Interviewer: What is the target, and where does the binder sit?

Designer: It is a winged helix DNA-binding domain-containing protein. The binder, an antibody Fv, covers a patch of helix, strand and loop with acidic side chains in one part and basic ones in another. All the complexes are models, and every binding outcome is predicted from them rather than measured.

Interviewer: The target sequence is: MSGPLGDLDPVLTPPKRLAALAVLSNATTTDFTFLRDHLAVSDSDLSKQMAVLIDAEYVTATKSRGRGGSTTYKITRAGRNAFENHKRALERLIAG

The starting Fv is: VH: QVQLQESGPGLVKPSETLSLTCTVSGFSPSIKNVHWVRQAPGKGLEWLGVIKIGGKTEYNTPFTSRLTISVDTSKNQFSLKLSSVTAADTAVYYCARFDNMSFVHWGQGTLVTVSS VL: EIVLTQSPDFQSVTPKEKVTITCRASQSVDDYLHWYQQKPDQSPKLLIKHATTLQSGIPSRFSGSGSGTDFTLTINSLEAEDAATYYCQQSDDKHPTFGQGTKLEIK

The two are predicted to dock like this:
Amino acid sequence: MSGPLGDLDPVLTPPKRLAALAVLSNATTTDFTFLRDHLAVSDSDLSKQMAVLIDAEYVTATKSRGRGGSTTYKITRAGRNAFENHKRALERLIAG
Amino acid sequence: QVQLQESGPGLVKPSETLSLTCTVSGFSPSIKNVHWVRQAPGKGLEWLGVIKIGGKTEYNTPFTSRLTISVDTSKNQFSLKLSSVTAADTAVYYCARFDNMSFVHWGQGTLVTVSS
Amino acid sequence: EIVLTQSPDFQSVTPKEKVTITCRASQSVDDYLHWYQQKPDQSPKLLIKHATTLQSGIPSRFSGSGSGTDFTLTINSLEAEDAATYYCQQSDDKHPTFGQGTKLEIK
Repeated sequence: MSGPLGDLDPVLTPPKRLAALAVLSNATTTDFTFLRDHLAVSDSDLSKQMAVLIDAEYVTATKSRGRGGSTTYKITRAGRNAFENHKRALERLIAG
Repeated sequence: QVQLQESGPGLVKPSETLSLTCTVSGFSPSIKNVHWVRQAPGKGLEWLGVIKIGGKTEYNTPFTSRLTISVDTSKNQFSLKLSSVTAADTAVYYCARFDNMSFVHWGQGTLVTVSS
Repeated sequence: EIVLTQSPDFQSVTPKEKVTITCRASQSVDDYLHWYQQKPDQSPKLLIKHATTLQSGIPSRFSGSGSGTDFTLTINSLEAEDAATYYCQQSDDKHPTFGQGTKLEIK
């Protein structure tokens, strides 16, 4: 997207991905079940949204033992920077 | 089945532009990142750059002024152009799918020689 | 730039022996450290991701350990087919970087 919205990160513009990265920015790691329930989304929807964040290199995923093979997500340094940059772009947009 | 294949001329003259194509299958280039890595003969691996989803590019610092990476999703192709080449740019050039912060699939590589 | 220094540069080893290769990062890379095997005239192949996780299809004799700045790749019972050059790679900060490589030869 060009023009006045060009500073927004298209990966983080959808609310579900923004909310996921906001959780991870505060917690650094979270598991699939917690994030699914917190965002109130289906398994398949969360999987799709998190795959986009992983492909953007903002999040990593690992399987953990002892929880039935549950997925743990972790924010990367690039993801943390992208979240902060997107926040600043939104703040500038809102401030006019 | 994920596959990547590099192609381009094997010989490039000094000061000209090296131009390579990476053709991919088994994943969507509009969704998955592909990075470029090269290896000079007898030397180690050197990361060159990436075009990420959304069109943002990142280049290794020494190449910022000479490197252009692009994608044509309709052709399942990534492209690399490196301008003003010298003998130091002689290397095997790889494209590699980056997933979950590691290079999970690599192309077979293509040797580019810079010589008069 | 994060510099990865591998040790040793070269090692001549006997089949069935345990082999250890180290990788030291110039700053912490958390667990974003990965190991690759490259045989002559071939592309690199991912062995270990995120310091300790064995990639699918890789024999269990390969293992990885470490976090932060000090990492180790271990081959617990070397096979002749393991003769190759091994690289570590980080993806924590800025752009990916690779170690200089460790070449293993079979006696």

How do we follow the changes?

Designer: Binder residues carry VH or VL, and the others belong to the target. Numbering runs sequentially along each chain, without an antibody scheme. Each mutant is compared with the template, meaning the best design so far.

Interviewer: VH I31, in CDR-H1, only grazes target D55. What does VH I31->T do?

Designer: The mutant scores below the template. Threonine is smaller and more polar, but the complex is too uncertain for contacts to explain the result.

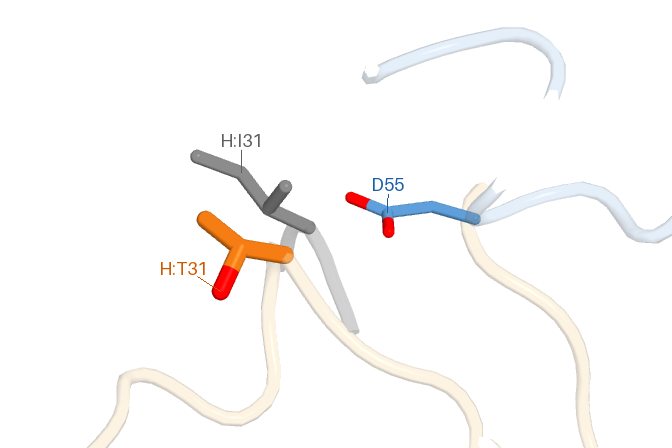
VH I31->T beside target D55, with the old side chain gray, the new one orange and the target's residues blue. Throughout, dashed lines are the polar contacts of just the one model drawn; some don't hold up in repeat predictions, and the text doesn't count them.

Interviewer: And VL H50->Y, in CDR-L2, where histidine brushes target T60 and T62?

Designer: It is computed to be unfavorable, and no dependable binding arrangement emerges. The longer side chain may be hard to accommodate beside those threonines.

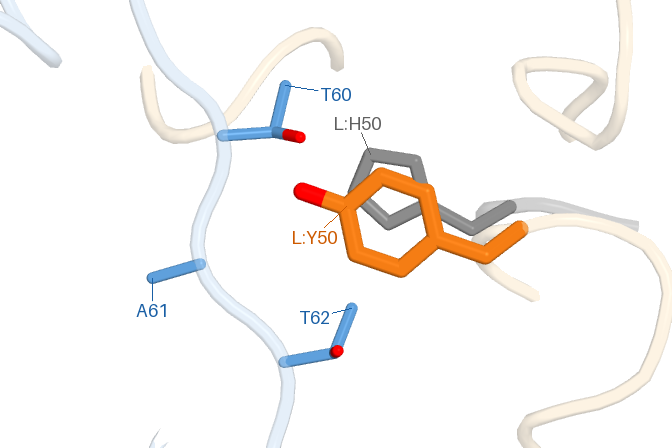
VL H50->Y, laid onto the template's pose, with target T60, A61 and T62.

Interviewer: VH N100, in CDR-H3, rests against target I54, T60 and A61 and hydrogen-bonds to the A61 backbone. VL D31, in CDR-L1, forms a salt bridge with K74. What about VH N100->F with VL D31->Y?

Designer: The modelled interface deteriorates, leaving the Fv's placement uncertain. Both substitutions put bulky aromatics where small side chains make polar contacts, so either could be responsible.

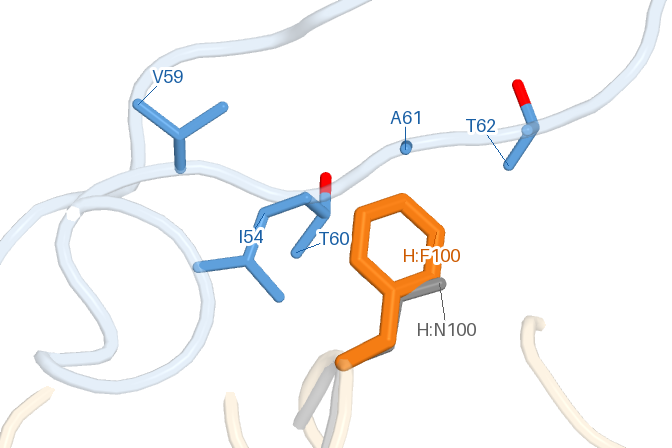
VH N100->F, laid onto the template's pose, with target I54, V59, T60, A61 and T62.

Interviewer: VH N33, in CDR-H1, hydrogen-bonds to target E57. How does VH N33->H fare?

Designer: It is expected to reduce affinity. The new contacts cannot be assigned reliably. Histidine can donate a hydrogen bond too, but its ring may not reproduce the geometry of the amide.

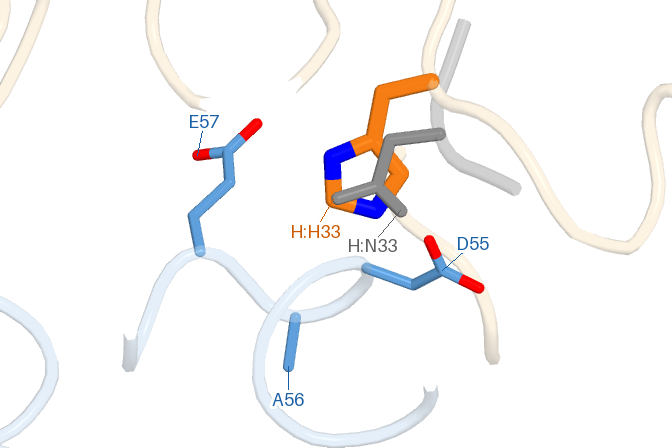
VH N33->H near target D55, A56 and E57.

Interviewer: VL D30, in CDR-L1, also pairs with target K74. What happens with VL D30->R?

Designer: This mutant scores below the template and lacks a trustworthy bound structure. Repulsion is a plausible cause, since the substitution puts a positive charge near the target's lysine.

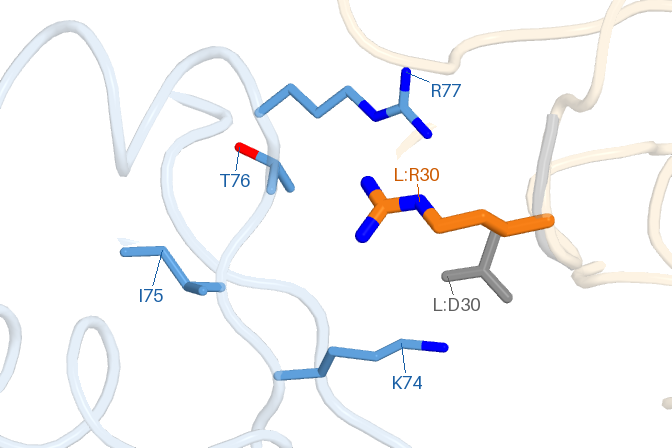
VL D30->R with target K74, I75, T76 and R77.

Interviewer: In CDR-L3, VL D92 makes a salt bridge with target R77. And VL D92->E?

Designer: The change is computed to be unfavorable. Glutamate keeps the charge and adds a methylene group, but without a well-defined complex the reason stays open.

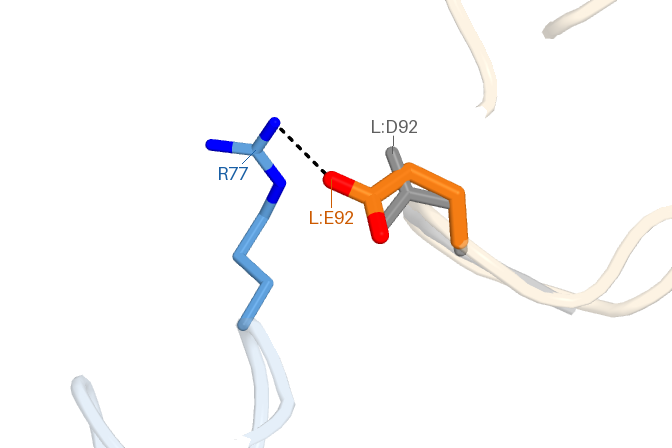
VL D92->E beside target R77.

Interviewer: VL Y32, in CDR-L1, lies against target T60, K74 and T76. What does VL Y32->W give?

Designer: The modelled interface deteriorates, and the tryptophan's contacts are uncertain. Its broader ring may fit poorly in the space that tyrosine occupies.

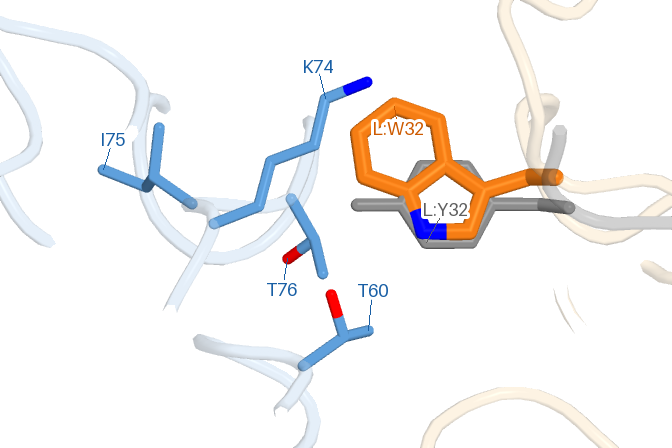
VL Y32->W with target T60, K74, I75 and T76.

Interviewer: VH I53, in CDR-H2, just reaches target D55, while VH F98, in CDR-H3, presses against E57. What about VH I53->V with VH F98->Y?

Designer: Together they are expected to reduce affinity, so the starting design remains the template. No reliable pose results, and the effect of the shortened side chain cannot be separated from that of the added hydroxyl.

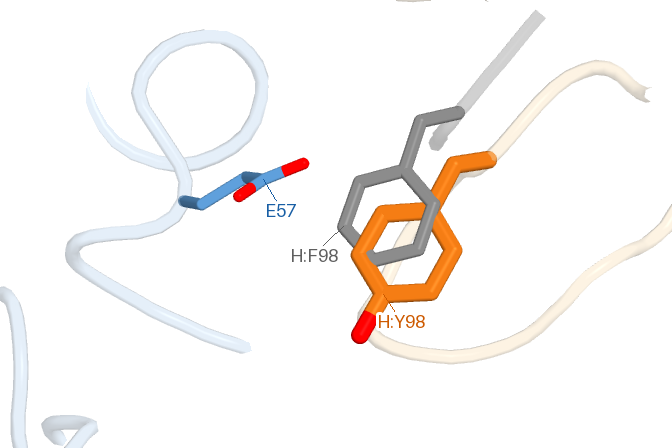
VH F98->Y beside target E57.

Interviewer: And VH F98->M alone, replacing that same ring against target E57?

Designer: It scores far above the template and takes its place. Methionine still lies against E57. VH N33 now nestles against E57 as well and hydrogen-bonds to the A56 backbone, while VH I53 meets A56. VH D99 no longer sits close to the like-charged D55. Some packing is lost, between VH N100 and I54 and between VL D93 and R77. A flexible, unbranched side chain probably lets the neighboring loops settle better than a rigid ring does.

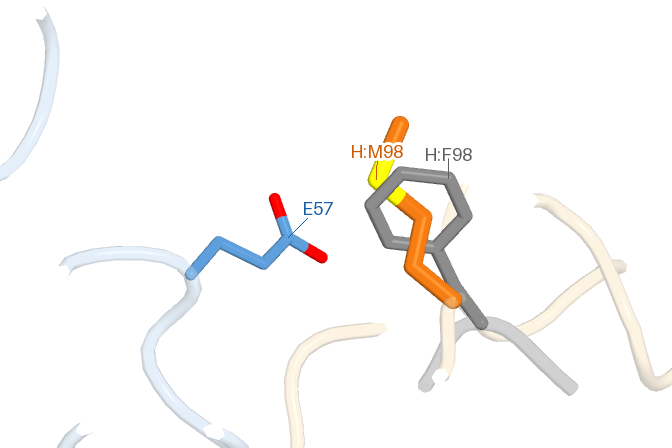
VH F98->M beside target E57.

Interviewer: Neither VH V34, in CDR-H1, nor VL P96, in CDR-L3, keeps steady contact with the target. What do VH V34->I and VL P96->F do together?

Designer: The modelled interface improves, and both enter the template. VH I34 still has no lasting contact, and VL F96 only skims E57, which explains little. Either larger side chain might support the binding loops from within the Fv.

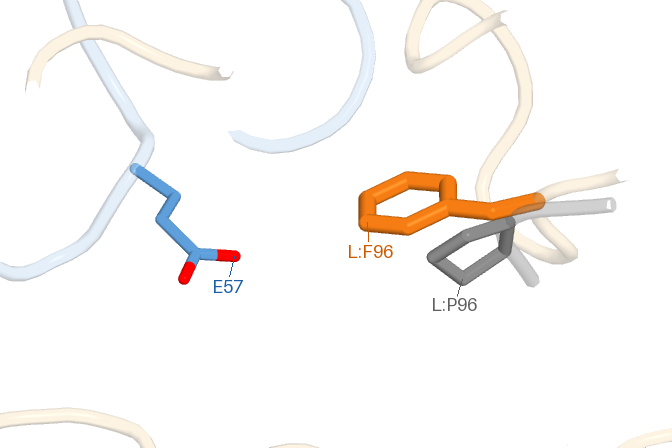
VL P96->F near target E57.

Interviewer: In this template, VL D92 holds target R77 through a salt bridge and a backbone hydrogen bond. What about VL D92->I?

Designer: It scores about level with the template and is not kept. Isoleucine leans against R77, VL D93 gains a salt bridge to that arginine, and VL D30 loses its bridge to K74. The neighboring aspartate may compensate for the missing charge.

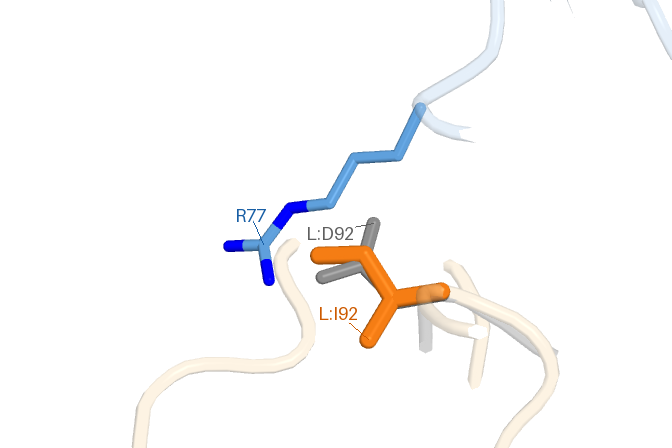
VL D92->I beside target R77.

Interviewer: VH I31 still grazes target D55, and VH I53 now rests on V11 and A56. How does VH I31->T with VH I53->L compare?

Designer: Predicted affinity is essentially unchanged, so the template stays. Each new residue keeps its predecessor's contacts. Leucine seems able to cover the same nonpolar patch, although a level result for a pair can conceal opposing effects.

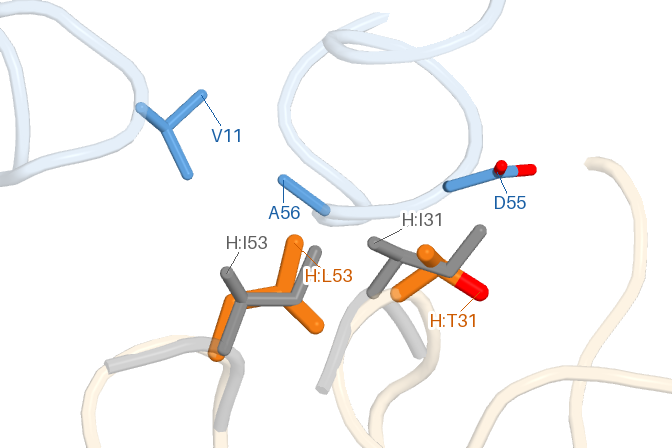
VH I53->L and VH I31->T with target V11, D55 and A56.

Interviewer: VL D93, in CDR-L3, has no persistent target contact in this template. And VL D93->S?

Designer: It is computed to be neutral and is not carried forward. Serine makes no steady contact either, suggesting that this charge is dispensable while VL D92 engages R77.

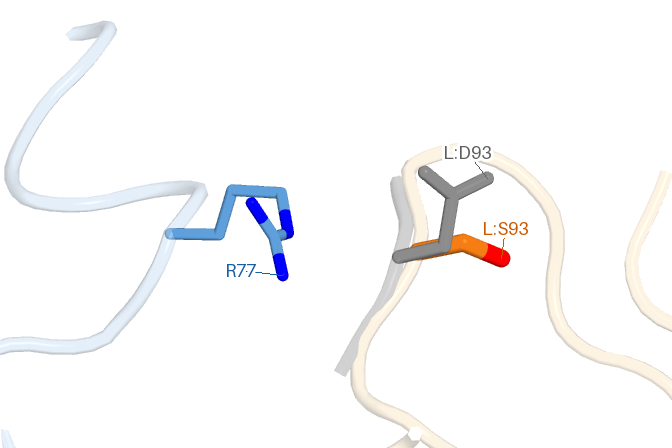
VL D93->S near target R77.

Interviewer: VH H35, in CDR-H1, hydrogen-bonds to target E57, and VH K56, in CDR-H2, lightly touches G6 and D7. What follows from VH H35->K with VH K56->S?

Designer: The mutant scores below the template. VH K35 forms a salt bridge with E57, and VH S56 has no stable contact. VH K32 trades its salt bridge with D55 for one with E57 and a hydrogen bond to the D55 backbone. VH N33 loses its hydrogen bonds to E57 and the A56 backbone. Disturbing that network may cost more than the new charge pairs return, though neither substitution can be blamed alone.

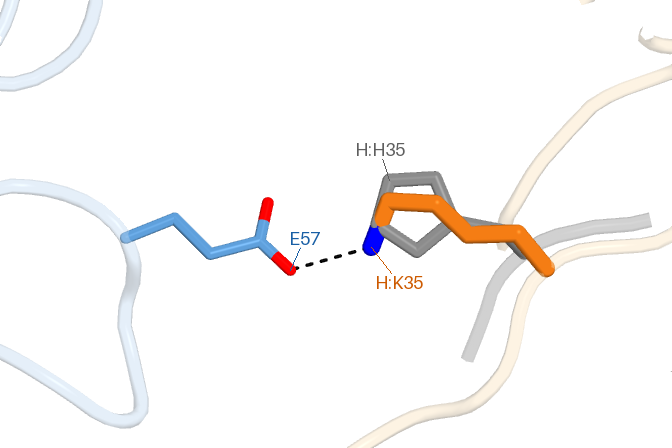
VH H35->K beside target E57.

Interviewer: VH N100 touches target T60 and bonds to the A61 backbone, while VL D93 has no steady partner. What about VH N100->D with VL D93->E?

Designer: The pair is expected to reduce affinity. VH D100 keeps the same contacts and VL E93 now lies against R77, so the contacts do not account for the decline. One possibility is the cost of stripping water from a charged group at VH position 100.

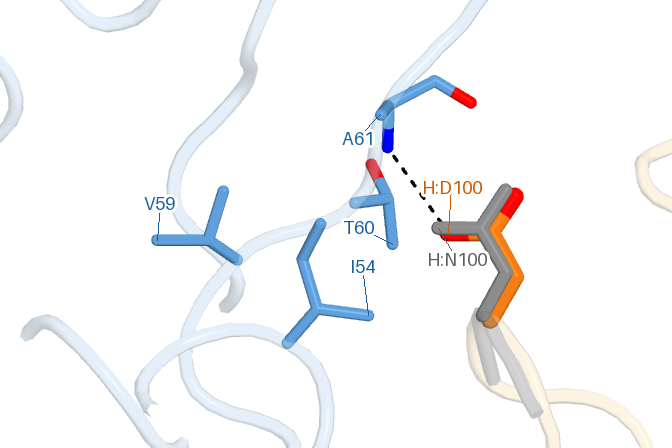
VH N100->D with target I54, V59, T60 and A61.

Interviewer: VH N33 sits against target E57 and hydrogen-bonds to it and to the A56 backbone. What does VH N33->F do?

Designer: The modelled interface deteriorates sharply. Phenylalanine contacts A56 and E57, but the hydrogen bonds vanish and VH I53 comes away from A56. Closer contact between VH I31 and D55, and a new hydrogen bond from VL Y32 to the I75 backbone, do not make up for it. With histidine also unfavorable, this position appears to need a compact polar amide.

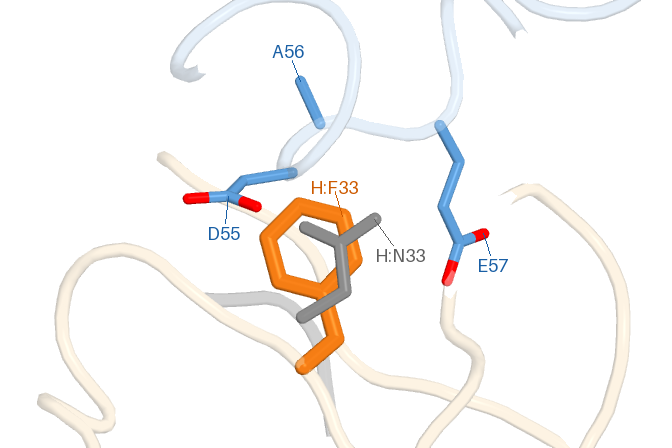
VH N33->F with target D55, A56 and E57.

Interviewer: And VH I31->T alone on the current template, where isoleucine brushes target D55?

Designer: It is expected to enhance affinity, and this mutant becomes the template. Threonine also only brushes D55, while VL Y32 gains a hydrogen bond to the I75 backbone. The local contacts offer no explanation. The same substitution is unfavorable in the starting design and neutral alongside VH I53->L, so its effect seems to depend on the surrounding sequence.

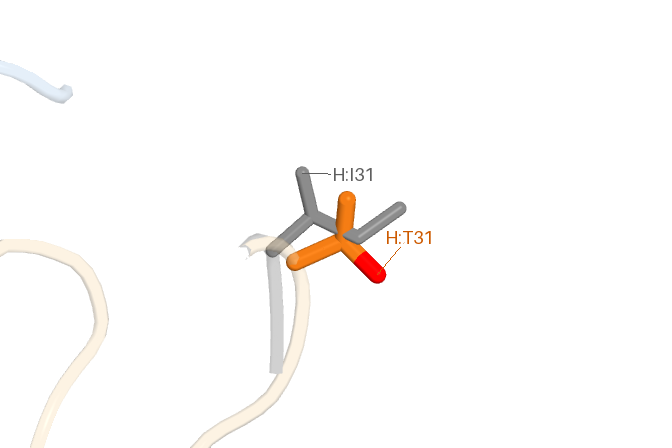
VH I31->T, with no target residue close enough to be drawn.

Interviewer: Which design ranks highest overall?

Designer: The one carrying VH I31->T, VH V34->I, VH F98->M and VL P96->F. It scores far above the start, and its interface is predicted with confidence.

Its sequence is: VH: QVQLQESGPGLVKPSETLSLTCTVSGFSPSTKNIHWVRQAPGKGLEWLGVIKIGGKTEYNTPFTSRLTISVDTSKNQFSLKLSSVTAADTAVYYCARMDNMSFVHWGQGTLVTVSS VL: EIVLTQSPDFQSVTPKEKVTITCRASQSVDDYLHWYQQKPDQSPKLLIKHATTLQSGIPSRFSGSGSGTDFTLTINSLEAEDAATYYCQQSDDKHFTFGQGTKLEIK

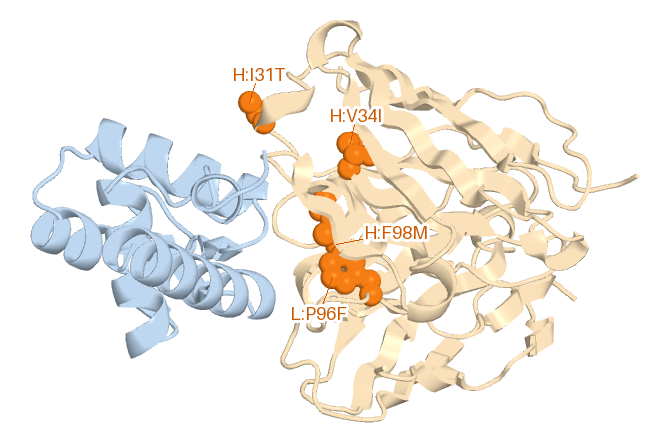
The whole final complex, with the target pale blue, the binder pale orange and the side chains that differ from the start as orange spheres.

Interviewer: What does this target want from a binder?

Designer: Around target E57, the predictions favor well-placed hydrogen bonds from VH N33 and VH H35, with flexible nonpolar packing from VH M98 and VH M101. Methionine at VH position 98 gives the largest computed gain. Nearby, the positive VH K32 pairs with D55, the aliphatic VH I53 covers V11 and A56, and VH K56 bonds to the G6 backbone. The neutral amide of VH N100 suits the strand at T60 and A61.

On the basic side, the models favor aspartates at VL D30 and VL D31 facing K74, with the tyrosine VL Y32 lying along K74 to T76. VL D92 pairs with R77, though isoleucine is tolerated there, as is serine in place of VL D93. Threonine at VH position 31 helps only in a suitable background, and VH I34 and VL F96 are supported only as a pair.

The predictions argue against rings at VH position 33, and against VL D30->R, VL Y32->W, VL H50->Y and VL D92->E, at least in the starting design. Paired substitutions also suggest caution with replacing VH N100, or with adding a salt bridge to E57 at the expense of the hydrogen bonds already around it.